User: The target is a Halomonas gamma-butyrobetaine hydroxylase-like N-terminal domain-containing protein: MTAIANSREHLRHTIAPPDGVHLNRRTREVEIRWPDGRTDRLACLTLRAACACSSCLHAKRSGRLALYDADITVVNAKPFGVSGLQLFFSDGHSRGVFPWAYLRELGGAE

The starting nanobody is: DVQLQASGGGSVQAGGSLRLSCVASQNLSSNAPMGWYRQVPGSQRERVALIQGFIHEHAGSVEGRFTISRDNAKNSIYLQMNNLKPEDSAVYYCRAEDGGDYWGQGTQVTVSS

This is the structural model for those sequences.
């Protein structure tokens, strides 16, 4: 957690679930509307490259060059409890669970 | 034993707009998948849009032109259809999955050039 995310007001509820998630297959983006009115548009390629599941982390730590299809899309998404979103990619990768705070950080970095 | 009533179809010129409505006869789970499908005679029904909870998507051919939405207080989903094209002409059906698989009777959309 960042120092900002550790503020007293955010310690018990890091990031509330979004008001909406739009899987935009035409633009290959996942659009997230947050409760504070901010909308983030995350490229599916960015999301695939940012996957932090154990397999993806292991591949990165081993120095393996990760090559993803330029036209990769998110073909499905499911809430993972109240904490995040499981993303299903067009390359068959579905192990990636993205916490809401992580998704919001990815949207802020762009 | 849920009944779905679809409405809002009609005839419109290309470039026009229509808004479809689908009302369920009973309260559905807020996370029940609901969607819009369309069928041209002689073809299979194709999914046009899907909404489940706060997650939604549209078929690529209608993305940017059609928008699915849901009003849980009214047990309803909607399909806002903008920039309509003749190829959008079809019978539009709503569907809900809540302990069973339920379909509305359909509403005809006809887009003339």

How does it sit?

Advisor: Mainly on CDR2, numbering each chain sequentially. Binder Phe54 and His56 hydrogen-bond, backbone to backbone, with the target strand carrying Val21 and Leu23. Binder Phe54 and Ile55 cover a largely nonpolar patch, while His58 and framework Glu63 hydrogen-bond to target His22. All structures and binding effects here are computed, not measured.

User: Each trial modifies the working design, the best so far. Do phenylalanine 54 to aspartate and isoleucine 55 to tyrosine weaken the interaction?

Advisor: Yes, the predicted interaction weakens greatly, leaving no reliable pose. Charge and extra bulk may suit the patch around target Val21 and Pro79 poorly.

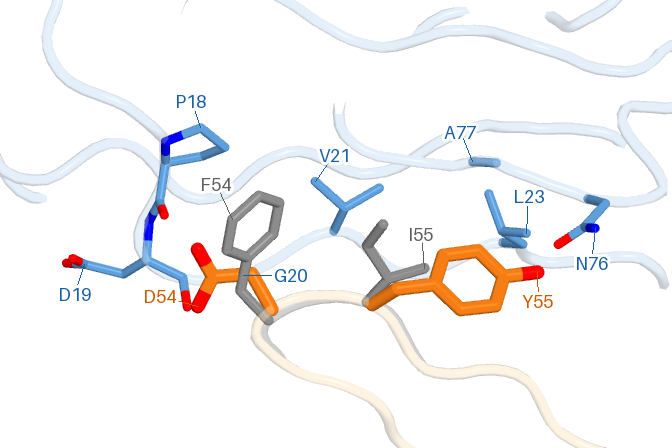
Asp54 and Tyr55 (orange, old side chains gray) overlaid on the earlier pose, near target Val21 and Leu23 (blue). Each close-up shows one of several predicted models, with close polar atoms joined by dashes; the description keeps to bonds found in a majority of the models.

User: Consider isoleucine 55 to lysine, histidine 56 to valine, glutamate 57 to leucine and histidine 58 to glutamate. Do they raise, lower or preserve binding?

Advisor: They lower predicted binding sharply, and the placement becomes uncertain. Lysine puts charge where isoleucine meets target Leu23 and Ala77, one possible cause.

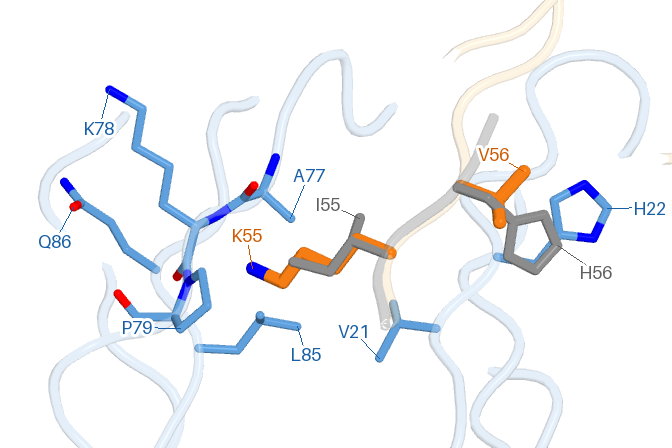
Lys55 and Val56 overlaid on the earlier pose, near target His22 and Ala77.

User: Do phenylalanine 54 to isoleucine and glutamate 57 to histidine make a weaker binder?

Advisor: No, predicted binding is about unchanged. Ile54 keeps the backbone bond, trading target Pro79 for Asp19, and His57 rests against target Leu23. The starting design stays.

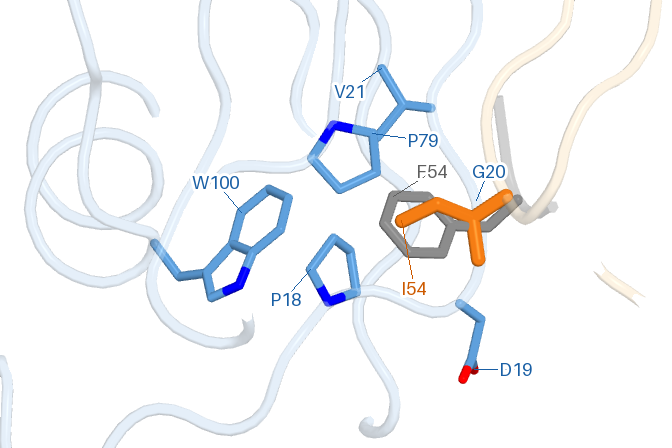
Ile54 near target Asp19 and Val21.

User: Phenylalanine 54 to histidine, histidine 56 to leucine: good or bad for binding?

Advisor: Bad; predicted binding plunges, with no dependable pose. Histidine may be too polar for target Val21 and Trp100, while leucine cannot make the old side-chain hydrogen bond to Val21.

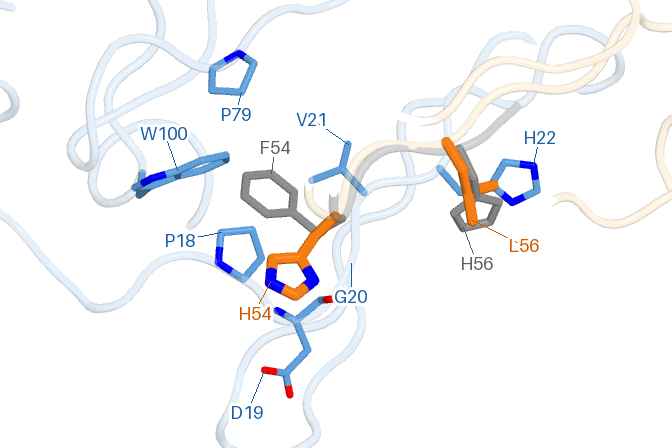
His54 and Leu56 near target Val21 and His22.

User: Do phenylalanine 54 to valine, isoleucine 55 to tryptophan, histidine 56 to tyrosine and glutamate 57 to tryptophan weaken the interaction?

Advisor: Yes, severely in the prediction, which settles on no clear pose. Tryptophan may crowd isoleucine's place between target Leu23 and Pro79.

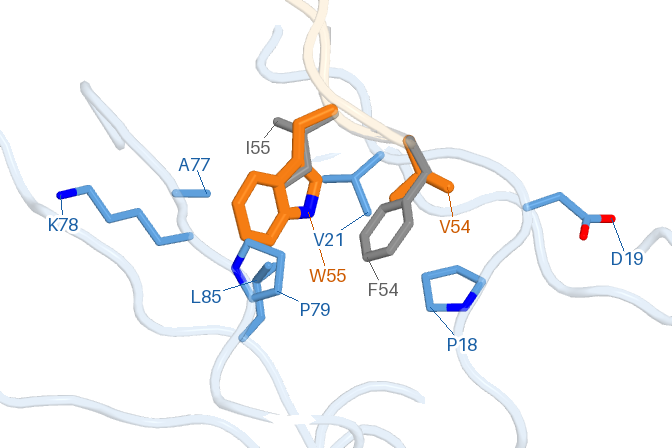
Val54 and Trp55 overlaid on the earlier pose, near target Val21 and Pro79.

User: Consider phenylalanine 54 to isoleucine with histidine 58 to asparagine. Which way does binding go?

Advisor: Predicted binding rises, making this the working design. Ile54 again reaches target Asp19. Asn58 gives up the hydrogen bond to target His22, and binder His56 loses its side-chain bond to Val21, so the contacts don't explain the gain.

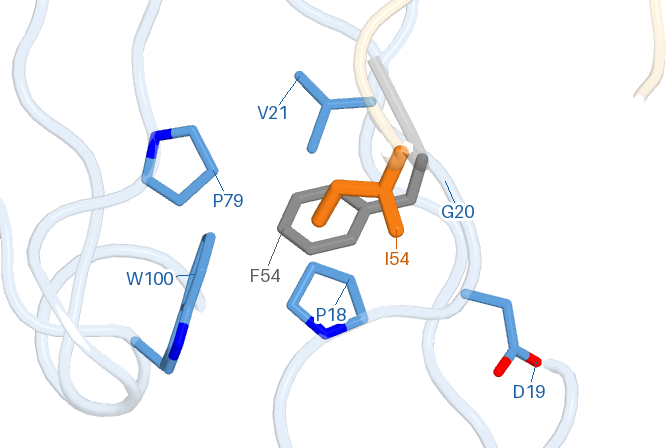
Ile54 near target Pro18, Val21 and Trp100.

User: Do isoleucine 54 to threonine and isoleucine 55 to valine make a weaker binder?

Advisor: Yes, far weaker as modelled, without a trustworthy pose. Both remove carbon from contacts with target Val21, and threonine adds a hydroxyl, possibly unwelcome there.

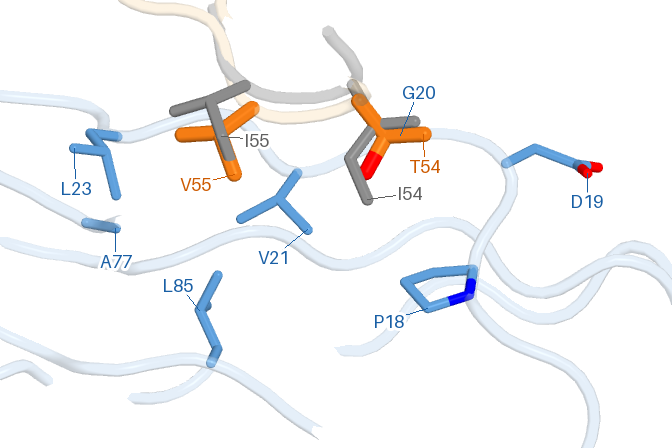
Thr54 and Val55 near target Val21 and Leu23.

User: Isoleucine 55 to valine, histidine 56 to tryptophan: good idea or bad?

Advisor: Good; predicted affinity rises greatly, and both carry forward. Val55 keeps target Leu23 and Ala77 but leaves Val21. Trp56 retains the backbone bonds and may cover target His22 more broadly. Valine's tolerance here suggests threonine caused the previous loss.

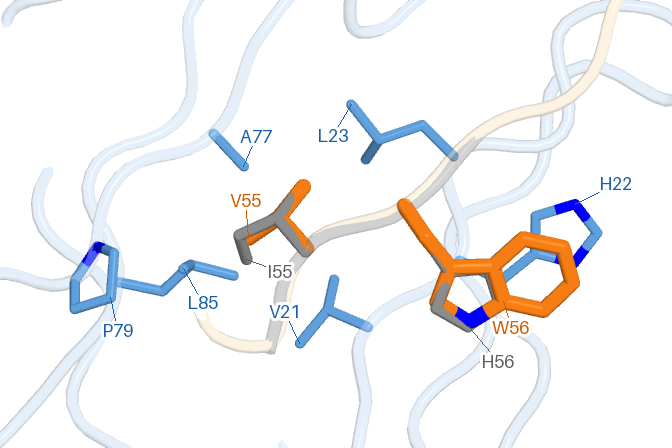
Val55 and Trp56 near target His22 and Leu23.

User: Do valine 55 to phenylalanine and asparagine 58 to glutamine weaken the interaction?

Advisor: Yes, predicted binding falls steeply. Phe55 touches more of the target, including Leu85, but the binder shifts and Trp56 loses its backbone bond to target Leu23. Gln58 only grazes target His22, so the ring probably displaces the loop.

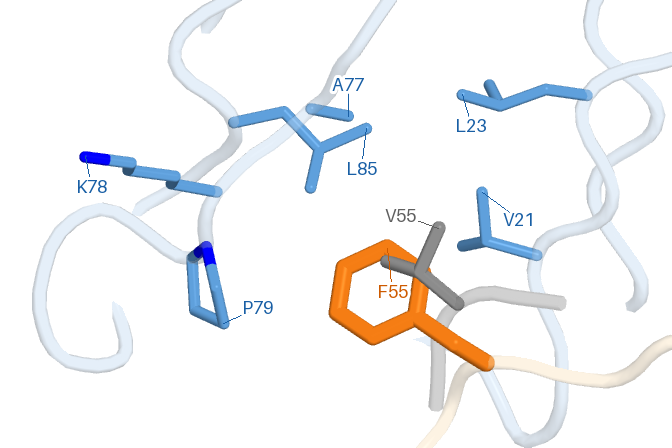
Phe55 near target Leu23, Ala77 and Leu85.

User: Consider leucine 28 to isoleucine, glutamine 52 to glutamate, glycine 53 to asparagine and tryptophan 56 to threonine. What happens to binding?

Advisor: It rises in the prediction, and all four join the working design. Thr56 keeps the backbone pairing and adds hydrogen bonds to target Val21 and His22, plausibly helped by its hydroxyl. Asn53 gains target Pro79, Glu52 brushes target Lys78, and Ile28 makes no lasting contact. No replacement can take sole credit.

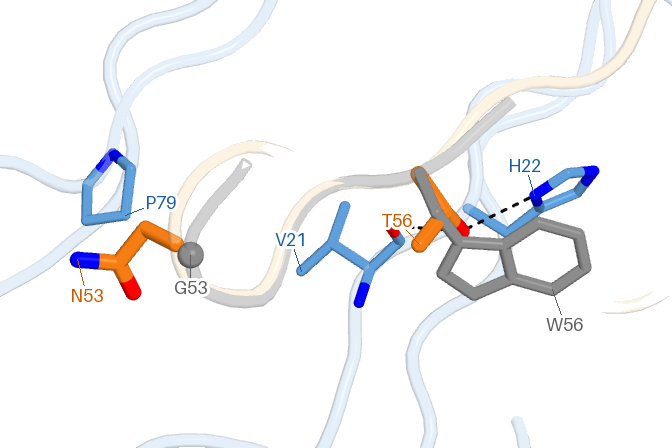
Asn53 and Thr56 near target Val21, His22 and Pro79.

User: Do glutamate 52 to glycine and asparagine 53 to aspartate make a weaker binder?

Advisor: Yes, much weaker by prediction. Gly52 loses the light contact with target Lys78, and Asp53 hardly reaches Pro79. Charge beside that nonpolar ring may be costly.

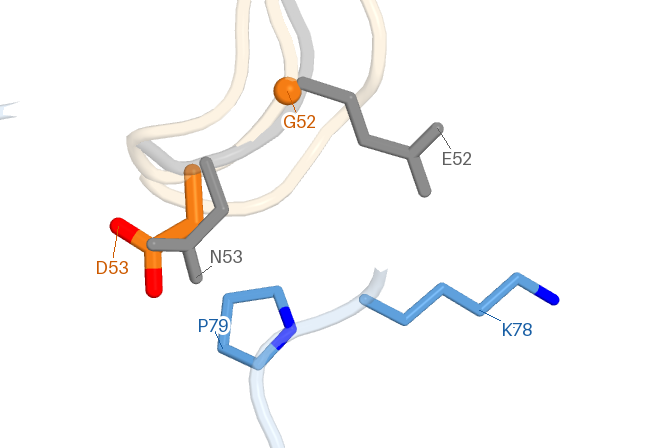
Gly52 and Asp53 near target Lys78 and Pro79.

User: Glutamate 52 to aspartate, isoleucine 54 to leucine, valine 55 to isoleucine, threonine 56 to asparagine: good or bad?

Advisor: Bad; expected binding drops heavily. Asp52 misses target Lys78, Leu54 and Ile55 rearrange the packing, and Asn56 loses threonine's extra hydrogen bonds to target Val21 and His22, perhaps the main cost.

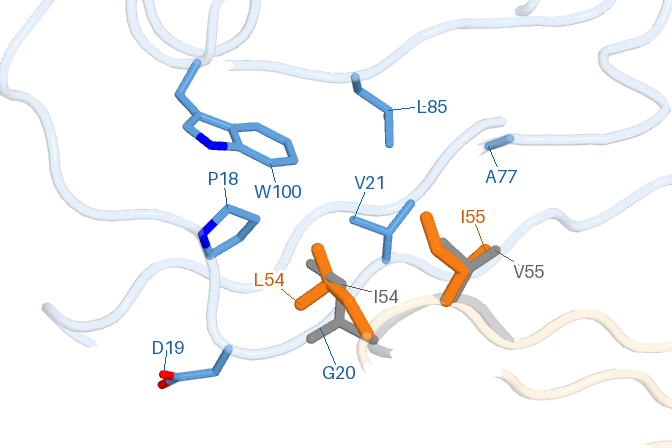
Leu54 and Ile55 near target Val21, Ala77 and Trp100.

User: Do isoleucine 54 to histidine and valine 55 to leucine weaken the interaction?

Advisor: Yes, greatly as computed. His54 hydrogen-bonds to target Asp19's backbone but stops packing against Val21, while binder positions 53 and 55 both lose target Pro79. The new bond apparently cannot repay the lost packing.

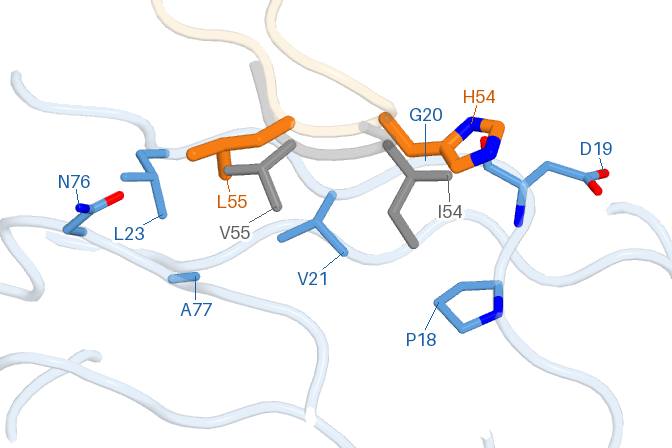
His54 and Leu55 near target Asp19, Val21 and Leu23.

User: Consider asparagine 53 to tryptophan with valine 55 to leucine. Does binding rise, fall or hold?

Advisor: Predicted binding falls. Trp53 spreads from target Pro79 onto Lys78, Leu85 and Trp100, while Leu55 again trades Pro79 for Val21. Leucine may fit poorly, though neither trial isolates it.

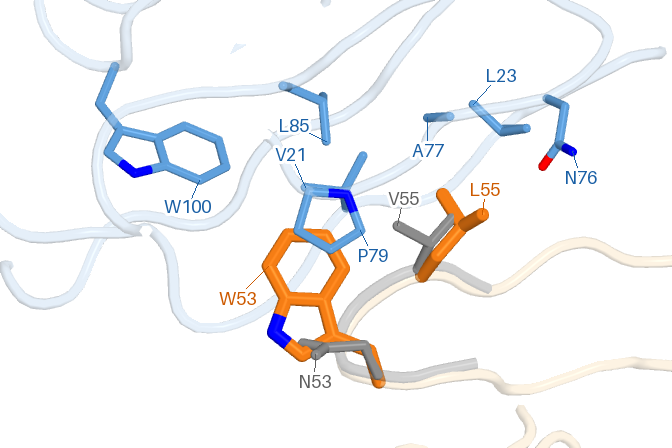
Trp53 and Leu55 near target Leu23, Pro79 and Trp100.

User: Do glutamate 52 to arginine, asparagine 53 to isoleucine, isoleucine 54 to valine and threonine 56 to aspartate make a weaker binder?

Advisor: Yes, far weaker in the prediction, with no credible pose. Arginine might repel target Lys78, and aspartate cannot donate a hydrogen bond as threonine's hydroxyl does.

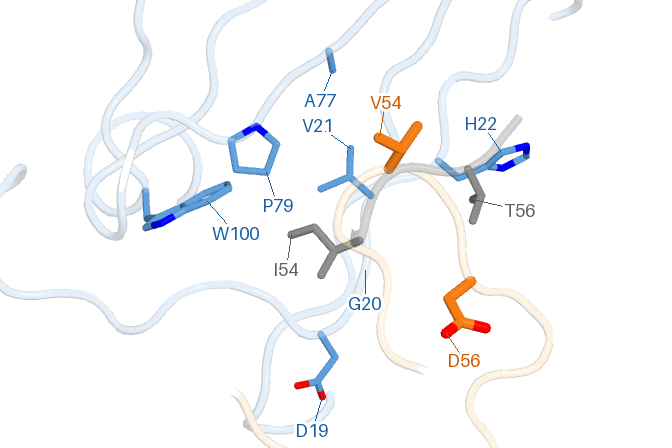
Val54 and Asp56 near target Val21 and His22.

User: Asparagine 53 to leucine, threonine 56 to glutamine: good idea or bad?

Advisor: Bad; modelled binding drops sharply. Leu53 keeps target Pro79, but Gln56 loses threonine's extra hydrogen bonds, and binder Asn58 and Glu63 stop packing against target His22. That points toward position 56.

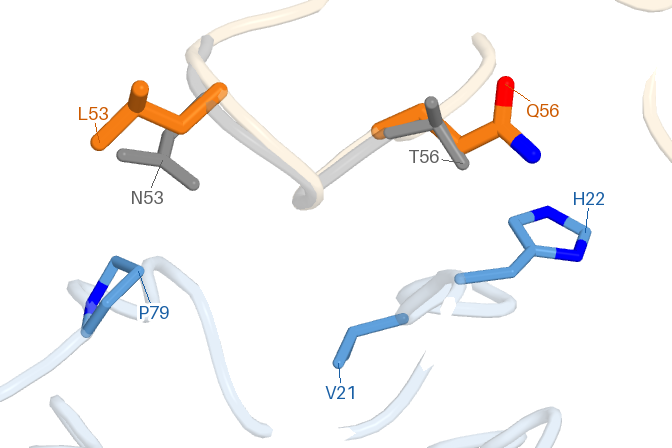
Leu53 and Gln56 near target His22 and Pro79.

User: Which design comes out best, and what does this target want?

Advisor: The tenth trial's design, with a confidently modelled interface and far better predicted binding than the start: DVQLQASGGGSVQAGGSLRLSCVASQNISSNAPMGWYRQVPGSQRERVALIENIVTENAGSVEGRFTISRDNAKNSIYLQMNNLKPEDSAVYYCRAEDGGDYWGQGTQVTVSS

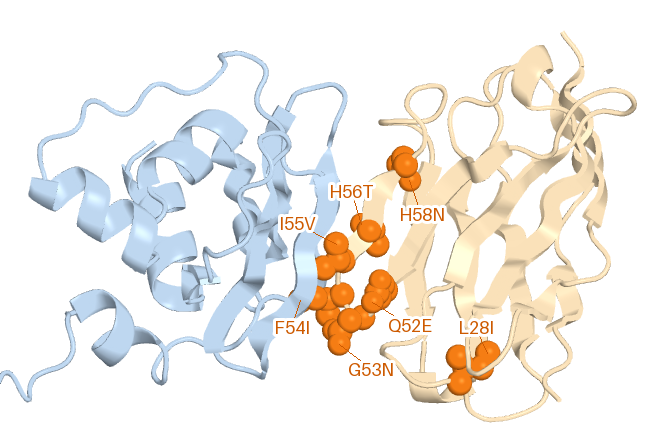
The final complex, target pale blue and binder pale orange, with side chains that differ from the start as orange spheres.

The predictions favor backbone pairing of binder positions 54 and 56 with target Val21 and Leu23. They favor a nonpolar side chain at 54, such as isoleucine, and compact valine at 55 against target Leu23, Ala77 and Pro79. At 56, threonine supplies hydrogen bonds around target His22, though tryptophan also does well. Around this core, binder Asn53 meets target Pro79, Glu57 forms a salt bridge with target Arg25, and Asn58 and Glu63 flank target His22.

The predictions disfavor polar side chains at 54, charge or aromatic bulk at 55, and amides or aspartate at 56. Since replacements always come in groups, these preferences remain inferences.